Side-chain recognition between a minibinder and an SCP-like extracellular protein

A loop histidine, flanked by a second histidine and a helical phenylalanine, marks the site considered here on an SCP-like extracellular protein from Flavobacteriaceae. The target chain may be a single domain of that protein, and its partner is an 88-residue minibinder.

Target sequence: MLKKLTYVLLVLITSIVFSCSKDNLEDEINLMSNAELENNLFIQVNSHRESLGLQPLKTSTIAKKYATSHSEYMANTKDLSHANFEERAKAIANETGANYIAENIASSYTSAQETLQSWLQSEGHKANLEGDYTHTGISVMHKQNGDYYYTQLFYK

Starting binder sequence: MTKEEAVEQLKKLLKYLLEQEKKKNKVKIFVVVYDEDGNEVDVSLEELLEEEFEQEYDEDKDIYYYKSKSGKYKVYYENSSKPPDEDK

The predicted pose of the binder on its target:
């Protein structure tokens, strides 16, 4: 009688833990990157720069890391903002020696062409795309079934 | 992020931009400022940093902005969001 009661309690406890763990794990894996959009946007930004006689940007894993952290923040919170840009800029400067850092953000576009065209219609975003920079990192993050959030960091 | 934290992040950004301007580093501006009538205005970073802000939600644009408590300014992050439509 006592052993049967212990078995029932163990089954109930394990069921509760499994359910809670599943919910927490789904939250952690809801963030997805889109490498195809990231690469297409990089190519199109450089194509635009070359059409103006500007030097193409080189990829930077350092800029990509910080762009990814910010796109994750925006996708998790739906906060389309430059929150914590000072921290990203200081971190890039520390790791690369860069003196000039800029950032473009966007949301909800599902193609690189739409995103680039939207940025080119904005004076501040266009100035960054055409600016005297040498390196860039692009990240596109989204929750499962969520909107896309874009971050492009530039530095020289 | 709370509204108070979001206002603090705006202040940190404006402060960083002012520091870069003083160093003559080219940092492109990430904000657009409107007056009470909705006209875009050219306001110094020093003047913006003298203001107190509240975070507000713009239902028509589906974005946050920062209203000065003086009523003089509305500050938006410069961004590109695909406008919501009735299916999106």
């Amino acid at each position: 009688m006592l052993k049967k009661l212990t078995y029932v309690l163990l089954v109930l406890i394990t069921s509760i833990v499994f359910s809670c763990s599943k919910d927490n794990l789904e939250d952690e894996i809801n963030l997805m990157s889109n490498a195809e959009l990231e690469n297409n946007l990089f190519i199109q930004v450089n194509s635009h720069r070359e059409s103006l006689g500007l030097q193409p940007l080189k990829t930077s894993t350092i800029a990509k890391k910080y762009a990814t952290s910010h796109s994750e923040y925006m996708a998790n919170t739906k906060d389309l903002s430059h929150a914590n840009f000072e921290e990203r800029a200081k971190a890039i400067a520390n790791e690369t020696g860069a003196n000039y850092i800029a950032e473009n953000i966007a949301s909800s576009y599902t193609s690189a062409q739409e995103t680039l065209q939207s940025w080119l219609q904005s004076e501040g975003h266009k100035a960054n795309l055409e600016g005297d920079y040498t390196h860039t990192g692009i990240s596109v993050m989204h929750k499962q079934n969520g909107d896309y959030y874009y971050t492009q960091l530039f530095y020289k | 992020m709370t509204k108070e934290e979001a206002v603090e992040q705006l202040k940190k950004l404006l402060k960083y931009l002012l520091e870069q301007e003083k160093k003559k580093n080219k940092v492109k501006i990430f904000v657009v400022v409107y007056d009470e009538d909705g006209n875009e205005v050219d306001v110094s970073l020093e003047e913006l940093l003298e203001e107190e802000f509240e975070q507000e939600y713009d239902e028509d644009k589906d974005i946050y902005y920062y209203k000065s408590k003086s009523g003089k300014y509305k500050v938006y992050y410069e961004n590109s969001s695909k406008p919501p439509d009735e299916d999106k």

All structures and binding effects here are predicted by computation, and none is measured. Each design makes one substitution in the template, meaning the best binder so far, and is compared with it.

Design 1. L13F enlarges a leucine in the binder's first helix that rests against target F85. Predicted affinity decreases. The model finds no reliable placement for the binder, so the new contacts are unknown, but the rigid ring may fit poorly in the space that holds leucine.

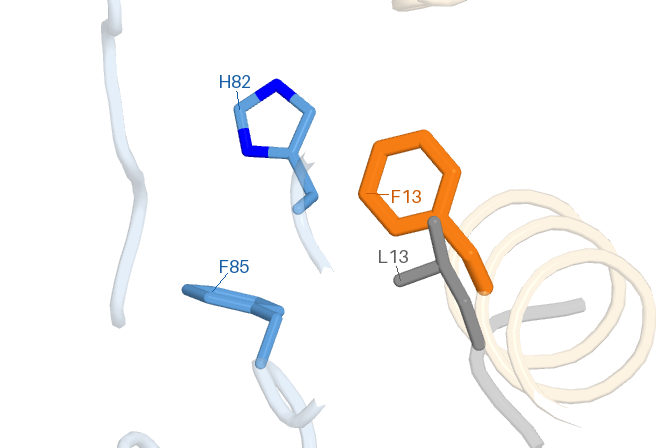
L13F beside target H82 and F85, with the old side chain gray, the new one orange and target residues blue. Each close-up shows one of several predicted models, with close polar atoms joined by dashes; the text follows the consensus of the predictions, so the two can differ.

Design 2. S81A removes a binder loop hydroxyl that hydrogen-bonds to target S107. Computed binding is essentially unchanged, and the template is retained. Alanine only grazes target L80, S107 and Y109, which suggests that the serine's hydrogen bond contributes little.

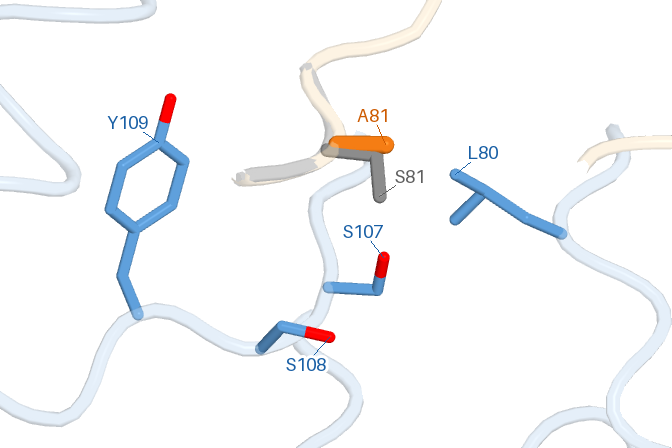
S81A with target L80, S107, S108 and Y109.

Design 3. E78G strips the side chain from a binder loop glutamate that hydrogen-bonds to target S122 and the G124 backbone, while its own backbone bonds to target H82 and H125. The modelled interface deteriorates. No dependable binding geometry emerges; lost side-chain bonds and a more flexible loop are both plausible causes.

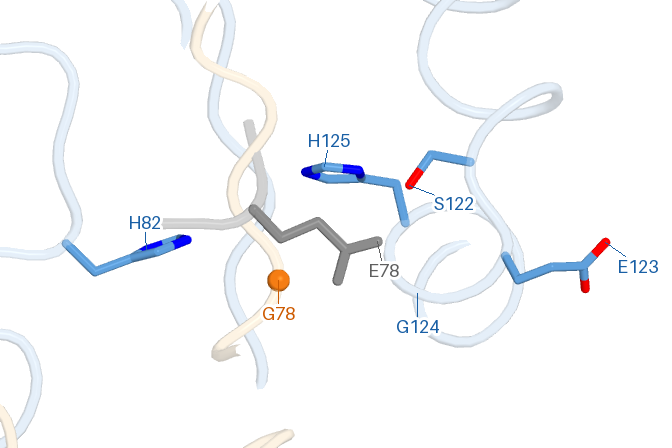
E78G near target H82, S122, G124 and H125.

Design 4. F30P places proline in a binder loop where phenylalanine lies against target H82, F85 and E103. Predicted affinity increases greatly, and this design becomes the template. Proline sits on a different patch, target G124 and H125. Binder K26 gains a backbone hydrogen bond with target N99, binder Y16 reaches target K90, and binder E19 is no longer close to the like charge of target E86. Proline probably sets the neighbouring strand in a shape suited to pairing with the target.

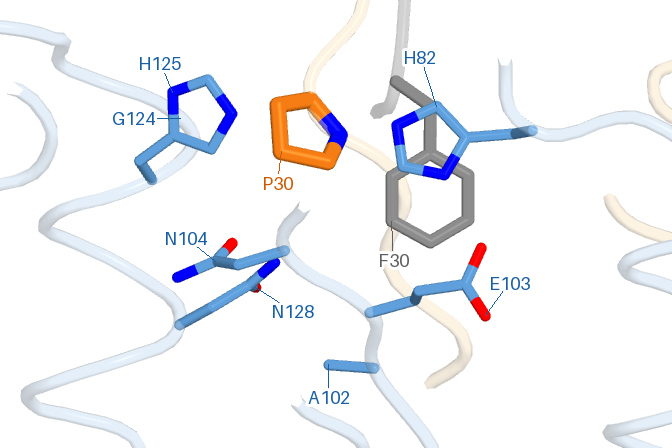
F30P among target H82, E103, G124 and H125.

Design 5. E78A shortens the binder glutamate, which still bonds to target S122 and the G124 backbone. The result is a far poorer predicted binder, with no trustworthy placement. Since alanine lacks glycine's unusual flexibility, the missing carboxylate is the likelier explanation for both losses.

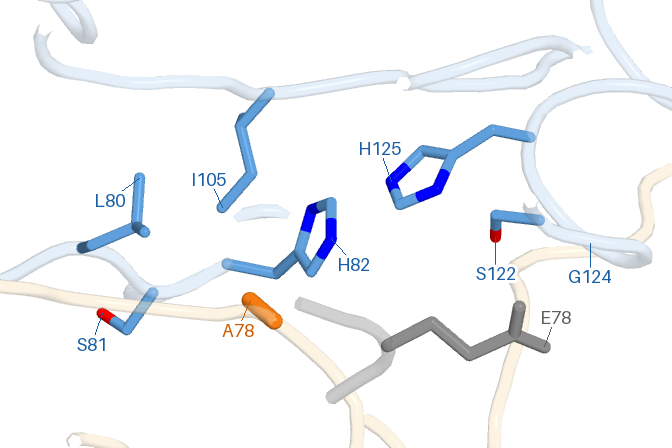
E78A laid onto the template's pose, with target H82, S122, G124 and H125.

Design 6. P30Q exchanges the binder proline on target G124 and H125 for glutamine. Computed binding goes down sharply. Glutamine makes no lasting contact, and binder N25 and K26 both lose their hold on target N99. This supports the inference that proline both fits its patch and positions the preceding strand.

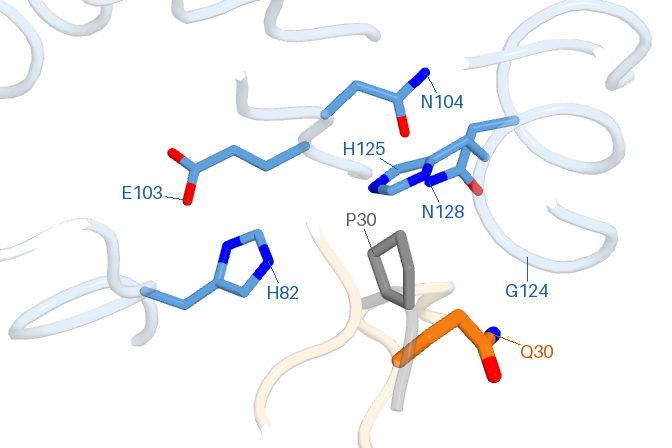
P30Q with target H82, G124, H125 and N128.

Design 7. K28H alters a residue in the binder's first strand whose backbone pairs with target I101 and E103. The modelled interface improves, and the substitution joins the template. Histidine keeps the pairing, lies against target G124 and N128, and hydrogen-bonds to N128. A compact polar ring appears well matched to that amide.

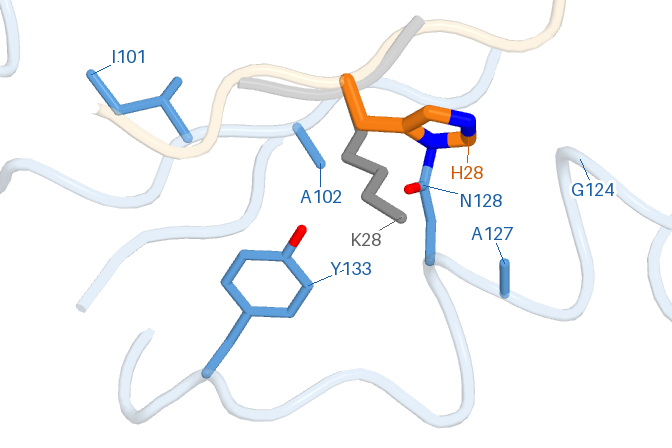
K28H beside target I101, G124, A127 and N128.

Design 8. E78H puts an imidazole in place of the binder carboxylate that engages target S122 and G124. Predicted affinity decreases steeply. Histidine instead contacts target A106, W119 and H125, with a hydrogen bond to W119. The binder shifts, and its S80 loses backbone pairing with target S107. The new contacts apparently cannot replace the glutamate's anchoring.

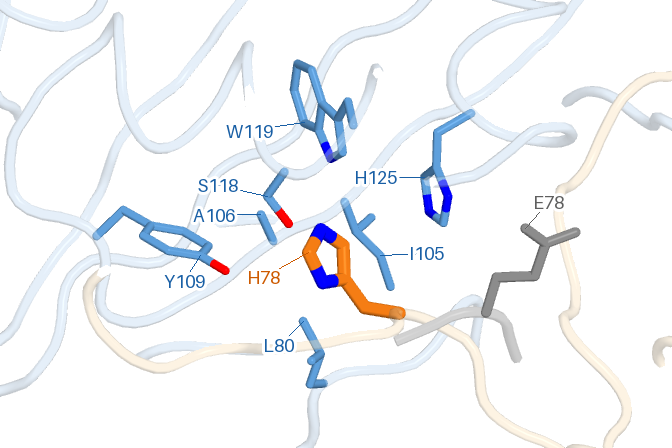
E78H among target A106, S118, W119 and H125.

Design 9. I29S makes a binder loop residue small and polar where isoleucine touches target H82 and F85. The modelled interface deteriorates severely. Serine has no persistent partner, and binder H28 loses its backbone bond with target E103, although a few contacts appear nearby. The two target rings probably need a hydrophobic side chain to cover them.

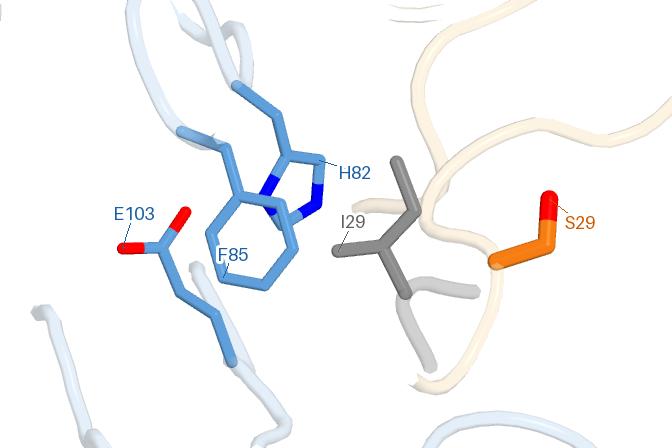
I29S with target H82, F85 and E103.

Design 10. H28F replaces the binder histidine that contacts target G124 and hydrogen-bonds to N128. This design is a much poorer predicted binder. Phenylalanine preserves the strand pairing and still touches target N128, but the side-chain hydrogen bond and the G124 contact disappear. Histidine's polarity and smaller size thus seem to matter more than aromatic character.

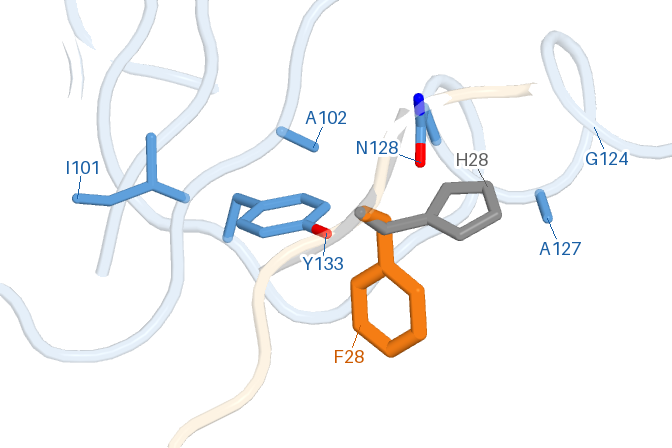
H28F near target I101, G124 and N128.

Design 11. K26M removes the charge from a binder strand lysine that lies along target Y100 and pairs with the backbone of N99 and I101. Computed binding goes down. Methionine retains all these contacts and adds one with target Y133, so the contacts do not explain the loss.

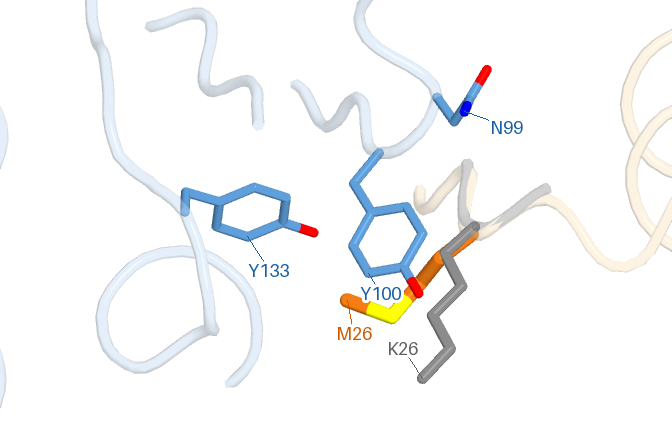
K26M with target N99, Y100 and Y133.

Design 12. Y77R introduces arginine into the binder's fifth strand, where tyrosine rests on target S81 and H82. A large decrease in predicted affinity follows. Arginine scarcely meets either residue, and binder L13 parts from target F85. A flexible, charged chain is probably a poor substitute for a ring against this histidine.

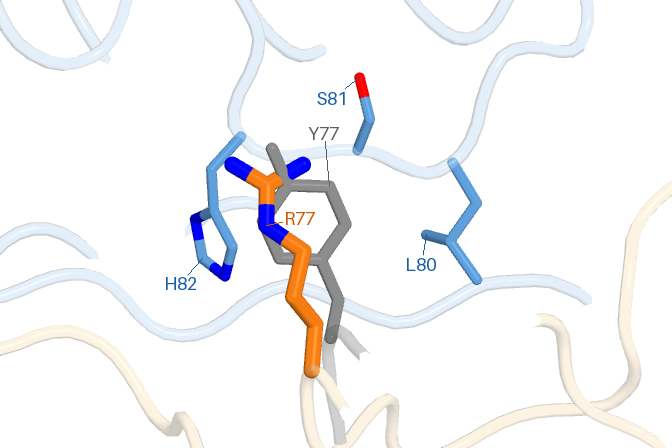
Y77R beside target L80, S81 and H82.

Design 13. S80D adds a charge at a binder loop serine that touches target A106, hydrogen-bonds to H125 and the I105 backbone, and pairs with the S107 backbone. The modelled interface deteriorates. Aspartate keeps only the S107 pairing, suggesting that this spot accommodates a small hydroxyl better than a carboxylate, which cannot donate a hydrogen bond.

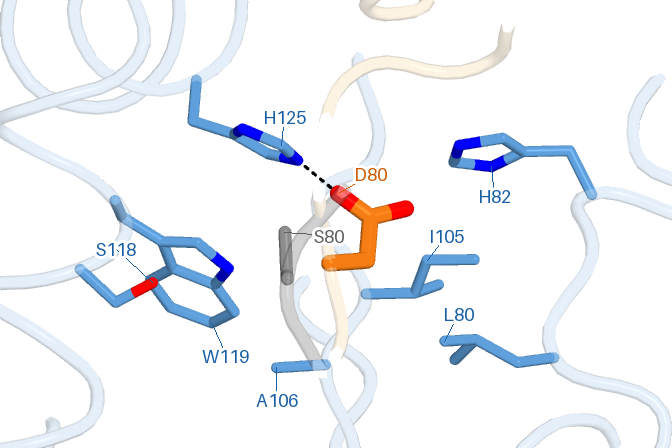
S80D among target I105, A106, S118 and H125.

Design 14. K82T shortens a binder loop lysine that forms a salt bridge with target E114, lies on S108 and Y109, and pairs with the S107 backbone. Predicted affinity decreases. Threonine still touches target S108 and Y109, so the lost salt bridge and backbone bond are the likely cost.

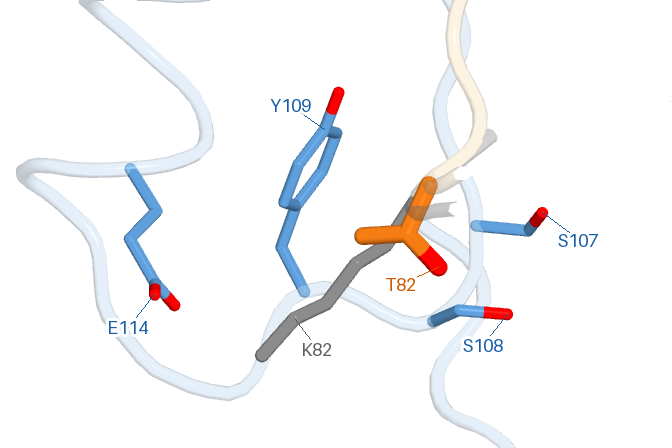
K82T with target S107, S108, Y109 and E114.

Design 15. Y77F takes the hydroxyl off the binder tyrosine that contacts target S81 and H82. Computed binding goes up, and this design becomes the template. The ring stays on target H82, while binder Q9 gains contact with target A83, and binder K12 and S80 gain hydrogen bonds to target N84 and S118, respectively. The ring seems to be the useful part, and removing the hydroxyl may let the binder settle more favorably.

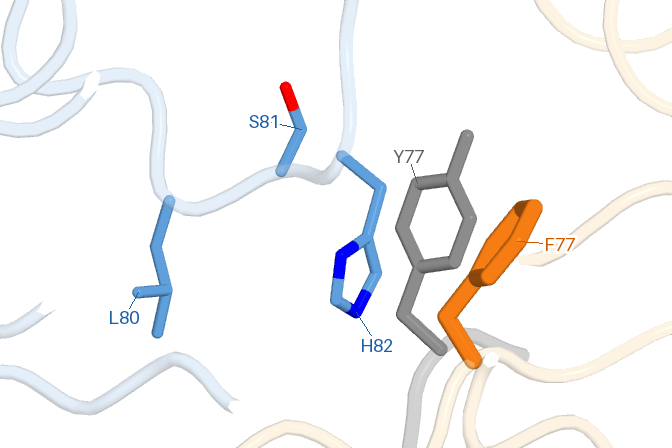
Y77F near target L80, S81 and H82.

Design 16. N25T puts a branched side chain in the loop before the binder's first strand, where asparagine touches target N99. The modelled interface deteriorates greatly. Threonine touches the same residue, so the contacts leave the result unexplained; asparagine may better tolerate the local backbone shape.

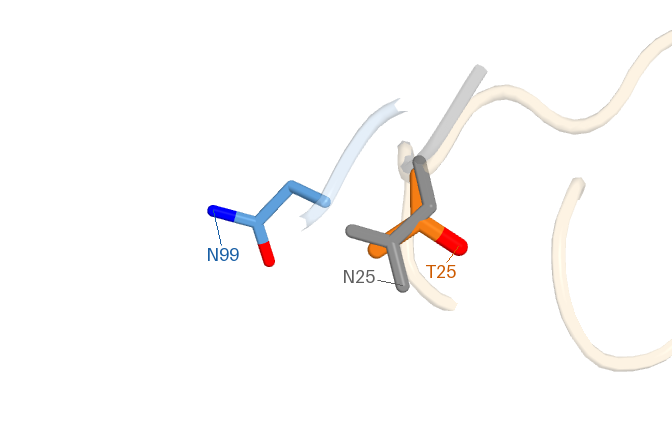
N25T beside target N99.

The best design overall is design 15, which carries K28H, F30P and Y77F. It is a far better predicted binder than the start, and its interface is modelled with confidence.

Final binder sequence: MTKEEAVEQLKKLLKYLLEQEKKKNKVHIPVVVYDEDGNEVDVSLEELLEEEFEQEYDEDKDIYYYKSKSGKYKVYFENSSKPPDEDK

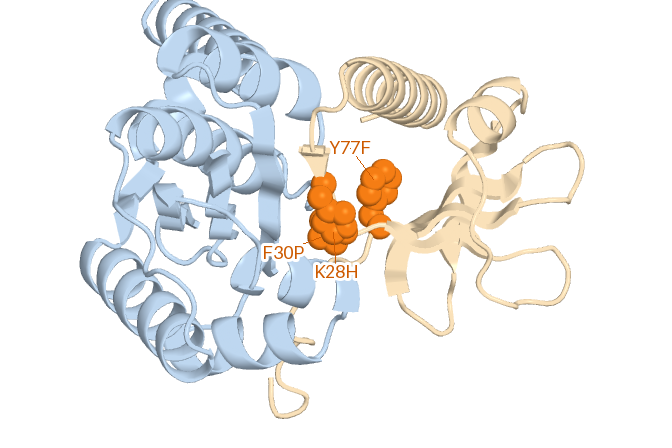
The final complex, with the target pale blue, the binder pale orange and the side chains changed by K28H, F30P and Y77F as orange spheres.

For this target, the predictions favor a binder strand that pairs through positions 26 and 28 with the backbone of target N99, I101 and E103. Along that stretch they prefer a small polar ring at 28 for target N128, a hydrophobic side chain at 29 for target H82 and F85, and proline at 30 against target G124 and H125. Binder N25 and K26 are also preferred, for less evident reasons. The first helix adds contacts with target residues between A83 and K90, and fares better with leucine than phenylalanine at 13.

In the binder's second contact segment, the predictions favor a nonpolar ring at 77 on target H82, glutamate at 78 for target S122 and G124, a small hydroxyl at 80, and lysine at 82 opposite target E114. Position 81 accepts serine or alanine. They disfavor the polar replacements tried at 29 and 30, phenylalanine at 28, arginine at 77, aspartate at 80, and every tested departure from glutamate at 78.